# Mutating a nanobody against a Streptomyces DUF5753 protein

The target was a DUF5753 domain-containing protein from Streptomyces, possibly a single domain of it.

Target sequence: MQQGTHHFVLTLQQQTPGGAIALATFANGCTPQPGQTRADVYADLLEAVTYQDPALKGANVIFFALERNEL

Starting nanobody sequence: QLQLVESGGGLVQAGGSLRLSCTASGFTRAMGWFRQGPGKEREFVASILPLIDFPYYADSVKGRFTISRDNAKNTLYLQMNSLKSEDTAVYYCATASVGRSGAPNPENYDYWGKGTRVTVSS

Predicted complex (target, then binder):
């Protein structure tokens, strides 16, 4: 997929039924749309990853970074 | 103000295919397709989150419909294959409000086209 204008990292944490802790980290390029804030991007990414993996619904977000892709 | 223009609807036999297009007249946000069959409530069909080019599909169309977007043309497409009589509906293009998610929830969409009619004959 395209690199995008930004790069994000999103890490989710959840407790399994047996009490173990599971972590999932998602990282990729992205292109925020005109008018979107960081909060909007966060909400979109969270919804997309939990749609792909419904087991992550309700997980704790323990890390979120969103930076321009160019240095 | 953003305007949405749908096209590509028509009459098709079951098992056939149609491709719908929706062209936006302003800057592009999350876009999606909804439909309303005779005597039914409007229901979600498919949407695409432009942030990461992520498609969402209703279970009833998954595997048969493909949503895509041409950002250069501000155009959203819906390729509909293996059409069934149950797919008969007016199909509406919609785009999310500024700052809203493009997920399946219609409450996130505030601009709607006039619709394009799809009729699938048995």
């Amino acid at each position: 997929m395209q690199q995008g204008t930004h790069h994000f990292v999103l890490t989710l944490q959840q407790q399994t039924p047996g009490g173990a802790i599971a972590l999932a980290t998602f990282a990729n390029g992205c292109t925020p749309q005109p008018g979107q804030t960081r909060a909007d991007v966060y909400a979109d990414l969270l919804e997309a990853v939990t749609y792909q993996d419904p087991a992550l619904k309700g997980a704790n977000v323990i890390f979120f970074a969103l930076e321009r892709n160019e240095l | 103000q953003l305007q949405l223009v749908e096209s590509g609807g028509g009459l098709v036999q079951a098992g056939g295919s149609l491709r719908l297009s929706c062209t936006a007249s302003g800057f592009t946000r999350a876009m999606g397709w909804f439909r309303q069959g005779p005597g039914k409530e409007r229901e979600f069909v498919a949407s695409i989150l432009p942030l990461i080019d992520f498609p969402y599909y209703a279970d009833s169309v998954k595997g048969r419909f493909t949503i895509s977007r041409d950002n250069a043309k501000n155009t959203l497409y819906l390729q509909m294959n293996s059409l069934k009589s149950e797919d008969t509906a007016v199909y509406y293009c919609a785009t999310a409000s500024v700052g809203r998610s493009g997920a399946p929830n219609p409450e996130n969409y505030d601009y709607w086209g006039k619709g394009t009619r799809v009729t699938v004959s048995s």

The target's site combined a helical face, running from Asp40 to Gln52, with a strand and loop from Gly29 to Gln36, plus Met1, Gln2 and Phe8. It offered nonpolar surface at Cys30, Pro32, Val41, Leu45 and Ala48, an aromatic ring at Tyr51, and negative charges at Asp44 and Glu47.

Residues are numbered sequentially along each chain, not by an antibody scheme. Every mutation was in the binder, and each design was compared with the incumbent, the best design up to that point. All structures and changes in binding were computed, not measured.

## 1. Leu51Ala

The Leu51Ala variant was predicted to bind about as strongly as the starting design, which remained the incumbent. Binder Leu51 had nestled among target Cys30, Pro32, Val41 and Leu45. Alanine gave up that packing but kept the backbone-to-backbone hydrogen bond with target Thr31, while binder Ile52 gained contact with target Asp44. These may have cushioned the loss.

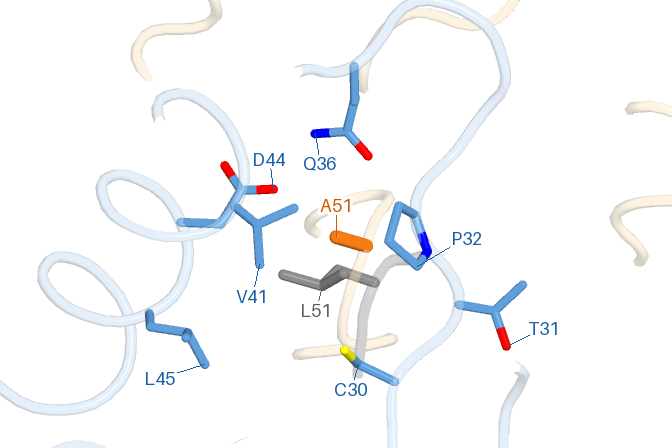
Leu51Ala beside target Cys30, Thr31, Pro32, Val41 and Leu45, with the old side chain gray, the new one orange and target residues blue. Each close-up shows one of several predicted models, with close polar atoms joined by dashes; the description keeps to bonds found in a majority of the models.

## 2. Leu51Ile

The binder was altered by Leu51Ile, and its predicted grip loosened. The variant could not be placed reliably, so the fate of leucine's packing and its bond to target Thr31 was unknown. Since alanine had been tolerated, lost packing seemed an insufficient explanation. Isoleucine branches next to the backbone and may have crowded that hydrogen bond.

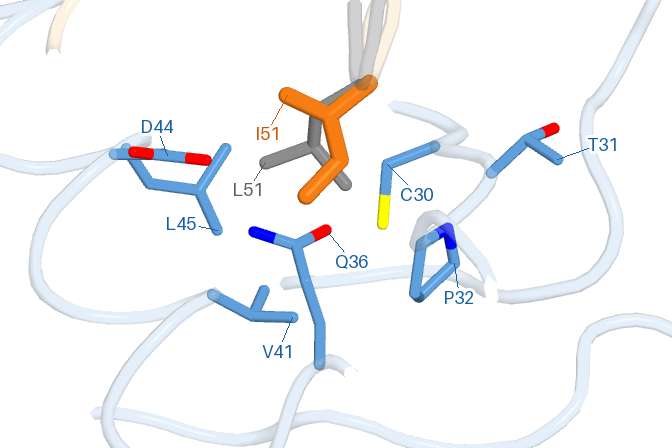
Leu51Ile with target Cys30, Thr31, Pro32, Val41 and Leu45.

## 3. Phe27Met/Ile52Phe

With Phe27Met/Ile52Phe, engagement with the target was expected to be impaired. Binder Phe27 had rested against target Pro34, and binder Ile52 against target Cys30 and Leu45. No trustworthy arrangement emerged for the variant. Losing an aromatic ring beside the proline or adding a bulky one at position 52 could each have been responsible.

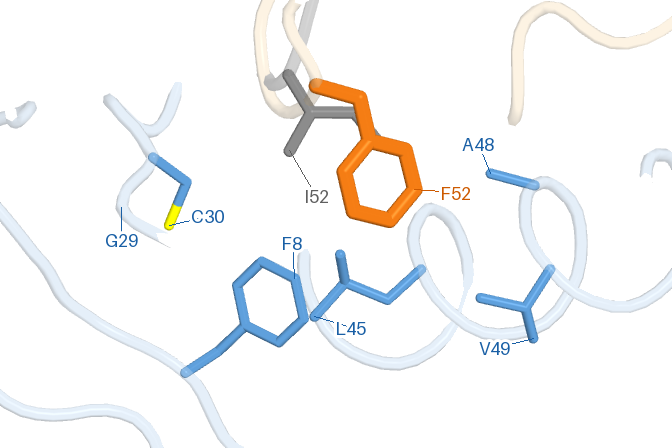
Ile52Phe with target Phe8, Cys30, Leu45 and Ala48.

## 4. Pro50Val/Ser97Thr

The Pro50Val/Ser97Thr variant was predicted to bind far more strongly and became the incumbent, so both mutations were carried forward. Binder Val50 lay against target Gln33 as proline had, and neither serine nor threonine at 97 made a lasting target contact. The contacts therefore did not explain the gain. A change in the binder's loop conformation was possible, but neither mutation could be credited alone.

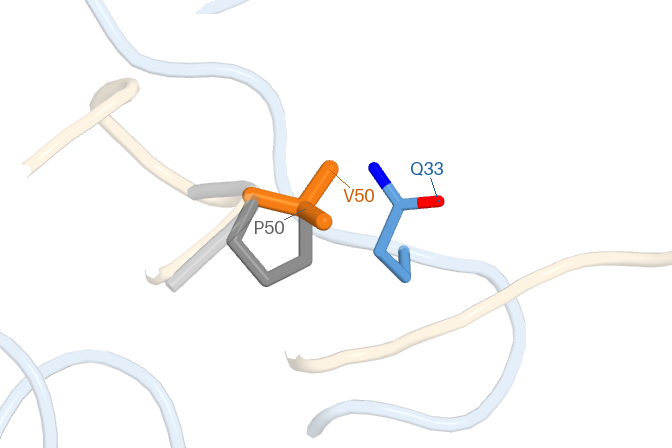
Pro50Val with target Gln33.

## 5. Ser101Thr

Ser101Thr loosened the binder's modelled grip. In the incumbent, Ser101 only grazed target Asp44 and Glu47, whereas threonine settled against Asp44. Closer contact need not be favorable: an extra methyl group beside a carboxylate may have displaced water without offering a polar interaction in return.

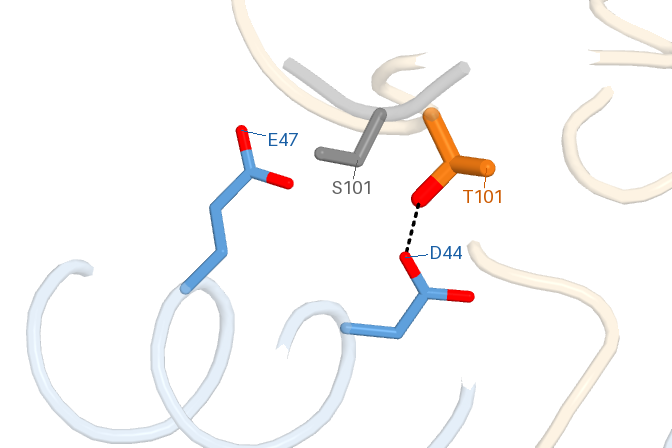
Ser101Thr with target Asp44 and Glu47.

## 6. Gly102Tyr

When the binder took on Gly102Tyr, its predicted engagement suffered. The backbone of Gly102 had formed a hydrogen bond with target Glu47. Tyrosine lost that bond and merely brushed target Glu47 and Ala48. Glycine can adopt backbone angles that other residues disfavor, and the loop may have needed that freedom.

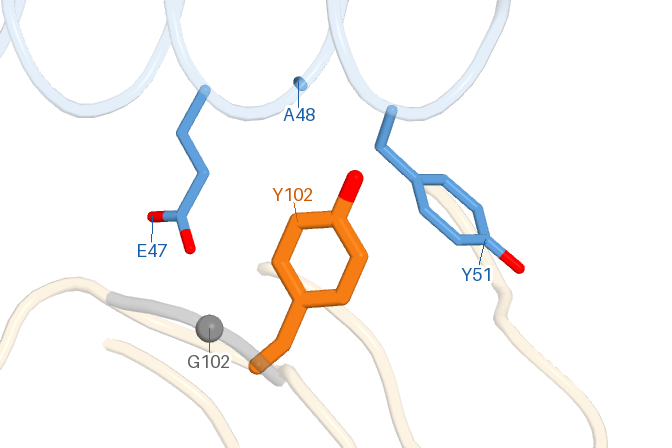
Gly102Tyr with target Glu47, Ala48 and Tyr51, the old binder superimposed on the new pose.

## 7. Leu51Tyr/Ile52Asn

The Leu51Tyr/Ile52Asn variant was computed to bind far less strongly than the incumbent. The original pair had covered the nonpolar patch around target Cys30 and Leu45, and their replacements yielded no dependable structure of the complex. Tyrosine may have been too large for this patch, or asparagine too polar, but their effects could not be separated.

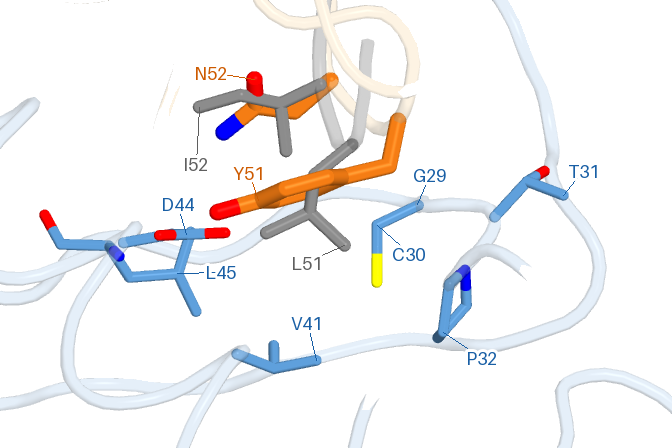
Leu51Tyr/Ile52Asn with target Cys30, Thr31, Pro32, Val41 and Leu45.

## 8. Phe54Asn/Ser101Thr

The binder was changed by Phe54Asn/Ser101Thr, and its predicted hold weakened greatly. Binder Phe54 had lain across target Ala48, Tyr51 and Gln52, while binder Ser101 skimmed the two acidic residues. The variant's placement was uncertain. Ser101Thr alone had cost less, which suggested that exchanging a broad ring for a small amide added to the damage.

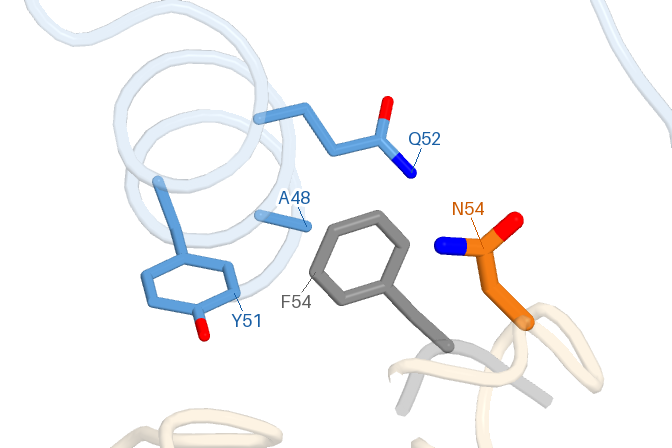
Phe54Asn with target Ala48, Tyr51 and Gln52.

## 9. Val50His/Phe54Leu

With Val50His/Phe54Leu, the binder was expected to engage the target less well. Histidine preserved valine's contact with target Gln33. Leucine at 54 still reached target Gln52 but no longer Ala48 or Tyr51. Reduced coverage of the helix was a plausible cause, although this pairing alone could not establish it.

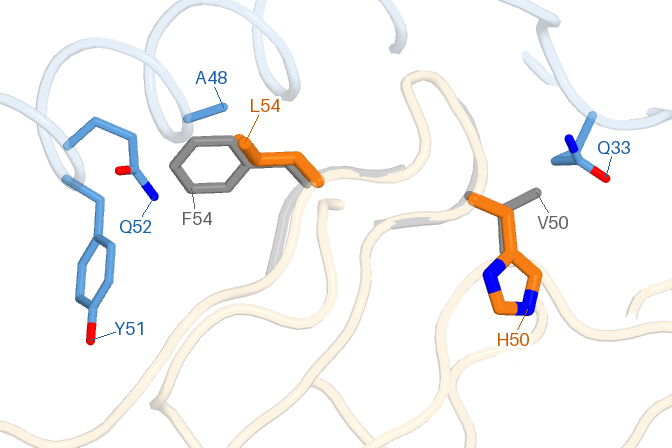
Val50His/Phe54Leu with target Gln33, Ala48, Tyr51 and Gln52.

## 10. Phe54Leu

Assessed alone, Phe54Leu gave weaker predicted binding than the incumbent. Leucine again retained only target Gln52. Elsewhere, binder Leu49 left target Asp44, and binder Tyr57 lost its backbone hydrogen bond to target Tyr51. New contacts, from the binder's Ser101 backbone to target Glu47 and from binder Pro104 to target Tyr51, did not compensate. Position 54 appeared to need the ring's size and flatness as well as its hydrophobicity.

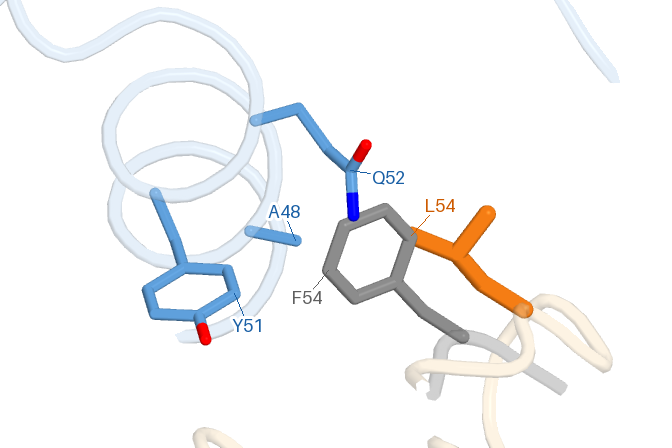
Phe54Leu with target Ala48, Tyr51 and Gln52.

## 11. Tyr56Lys

Tyr56Lys loosened the computed grip sharply. Binder Tyr56 had leaned on target Tyr51, and lysine kept that contact while adding a salt bridge to target Glu47. The contacts alone thus did not account for the loss. Exposed salt bridges often barely repay the cost of shedding water, and a flexible chain may have been a poor substitute for ring-against-ring packing.

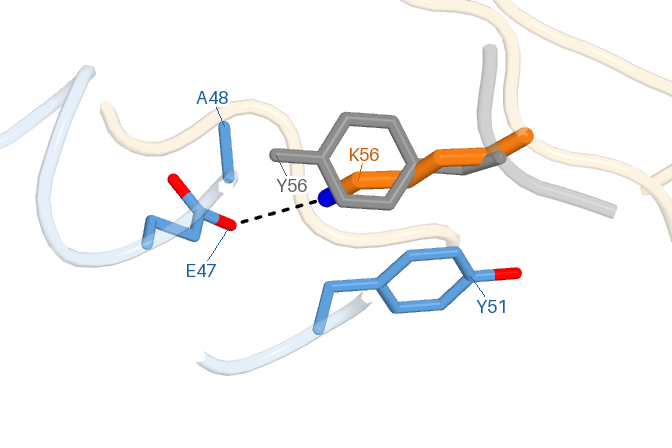
Tyr56Lys with target Glu47, Ala48 and Tyr51.

## 12. Pro104Ile

Once the binder took on Pro104Ile, its predicted engagement was enhanced, and this design became the incumbent. Proline had made glancing contact with target Glu47, and isoleucine made similarly light contact with target Tyr51. Meanwhile, binder Tyr56 gained a hydrogen bond to target Glu47. The benefit may have been indirect, with removal of proline's constraint letting nearby residues settle.

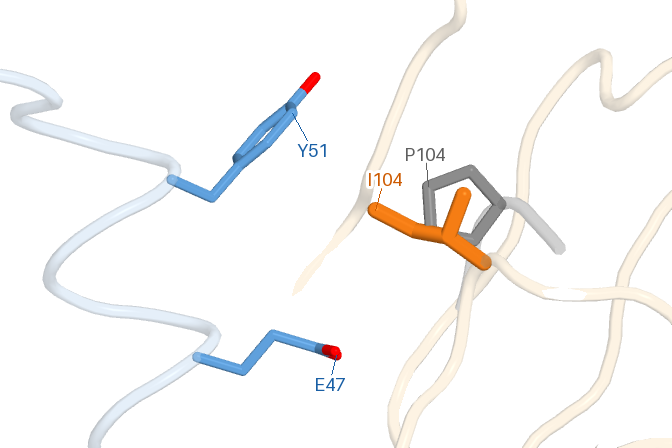
Pro104Ile with target Glu47 and Tyr51.

## 13. Leu49His/Phe54Leu

The Leu49His/Phe54Leu variant was predicted to bind much less strongly than the incumbent. Binder Leu49 had sat against target Asp44, and binder Phe54 farther along the same helix, but the new contacts could not be modelled with confidence. Phe54Leu alone had been less costly, so histidine probably added a penalty, though the incumbent had changed in between.

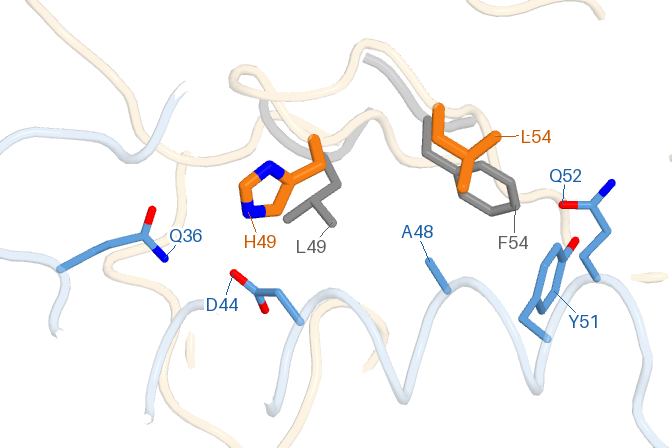
Leu49His/Phe54Leu with target Asp44, Ala48, Tyr51 and Gln52, the variant superimposed on the earlier design's pose.

## 14. Tyr56Lys with Ile104 in place

Tyr56Lys was applied to the binder now carrying Ile104, and its predicted grip was again greatly loosened. Here Tyr56 had hydrogen-bonded to target Glu47 and the target's Ala48 backbone while lying against Ala48 and Tyr51. The lysine variant could not be positioned reliably. Losses in both backgrounds suggested that tyrosine's ring, and perhaps its hydroxyl, mattered more than a complementary charge.

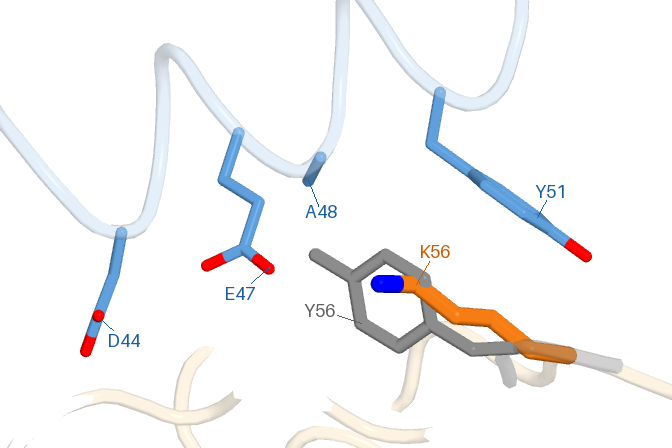
Tyr56Lys with target Asp44, Glu47, Ala48 and Tyr51.

## 15. Val98Lys/Pro106Ala

With Val98Lys/Pro106Ala, engagement was expected to weaken. Binder Val98 had fitted against target Gly35, whereas lysine found no stable partner. Position 106 had no persistent target contact before or after. Compact valine may have suited the exposed glycine backbone better, but an effect of Pro106Ala on loop shape could not be excluded.

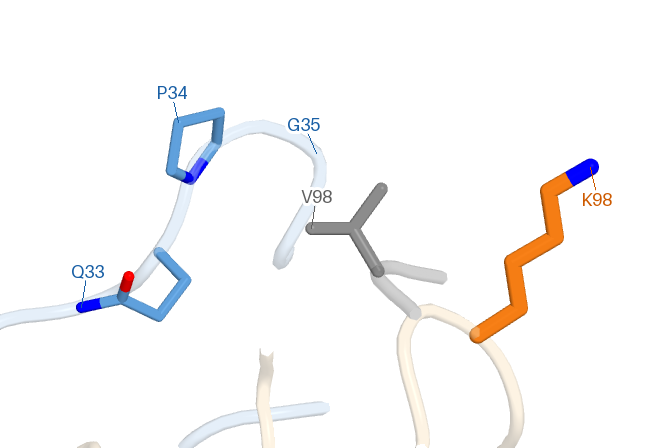
Val98Lys with target Gln33, Pro34 and Gly35.

## 16. Gly102Ala

The Gly102Ala variant was computed to bind far less strongly than the incumbent. The Gly102 backbone had by now been hydrogen-bonding to target Asp44, and alanine's bonded to target Glu47 instead. Binder Tyr56 lost its own bond to Glu47, and binder Val98 lost contact with target Gly35. As with tyrosine at this position, adding a side chain seemed to disturb the loop's fit.

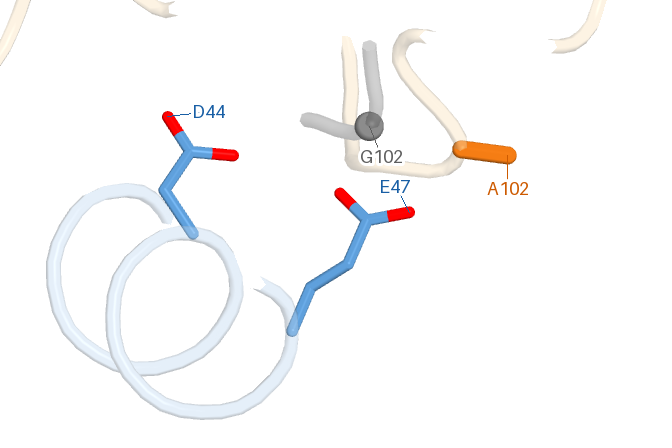
Gly102Ala with target Asp44 and Glu47.

## The best design and what the target favored

The best design was design 12, which carried Pro50Val/Ser97Thr/Pro104Ile. It was predicted to bind far more strongly than the start, and its interface was modelled with moderate confidence.

Final sequence: QLQLVESGGGLVQAGGSLRLSCTASGFTRAMGWFRQGPGKEREFVASILVLIDFPYYADSVKGRFTISRDNAKNTLYLQMNSLKSEDTAVYYCATATVGRSGAINPENYDYWGKGTRVTVSS

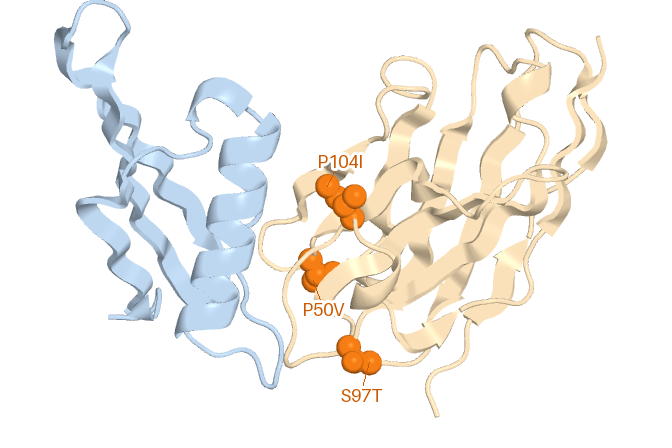
The final complex, with the target pale blue, the binder pale orange and the side chains of Pro50Val/Ser97Thr/Pro104Ile as orange spheres.

The predictions favored aromatic residues against the target helix: phenylalanine at binder position 54 over target Ala48, Tyr51 and Gln52, and tyrosine at 56, whose hydroxyl could also reach target Glu47. Beside the target's acidic pair, they favored serine at binder position 101 and glycine at 102, with the backbones of binder Gly102 and Ala103 supplying hydrogen bonds.

Binder Leu51 and Ile52 covered the nonpolar patch, although alanine, which kept the backbone bond to target Thr31, served about as well at 51. Binder Phe27, Leu49 and Val98 added nonpolar packing, but were changed only alongside other residues. Valine at 50 and threonine at 97 were favored as a pair, and isoleucine was preferred to proline at 104.

The predictions argued against isoleucine at binder position 51, leucine at 54, lysine at 56, threonine at 101 and even a small side chain at 102. Less directly, they also discouraged bulky or polar replacements at 51 and 52.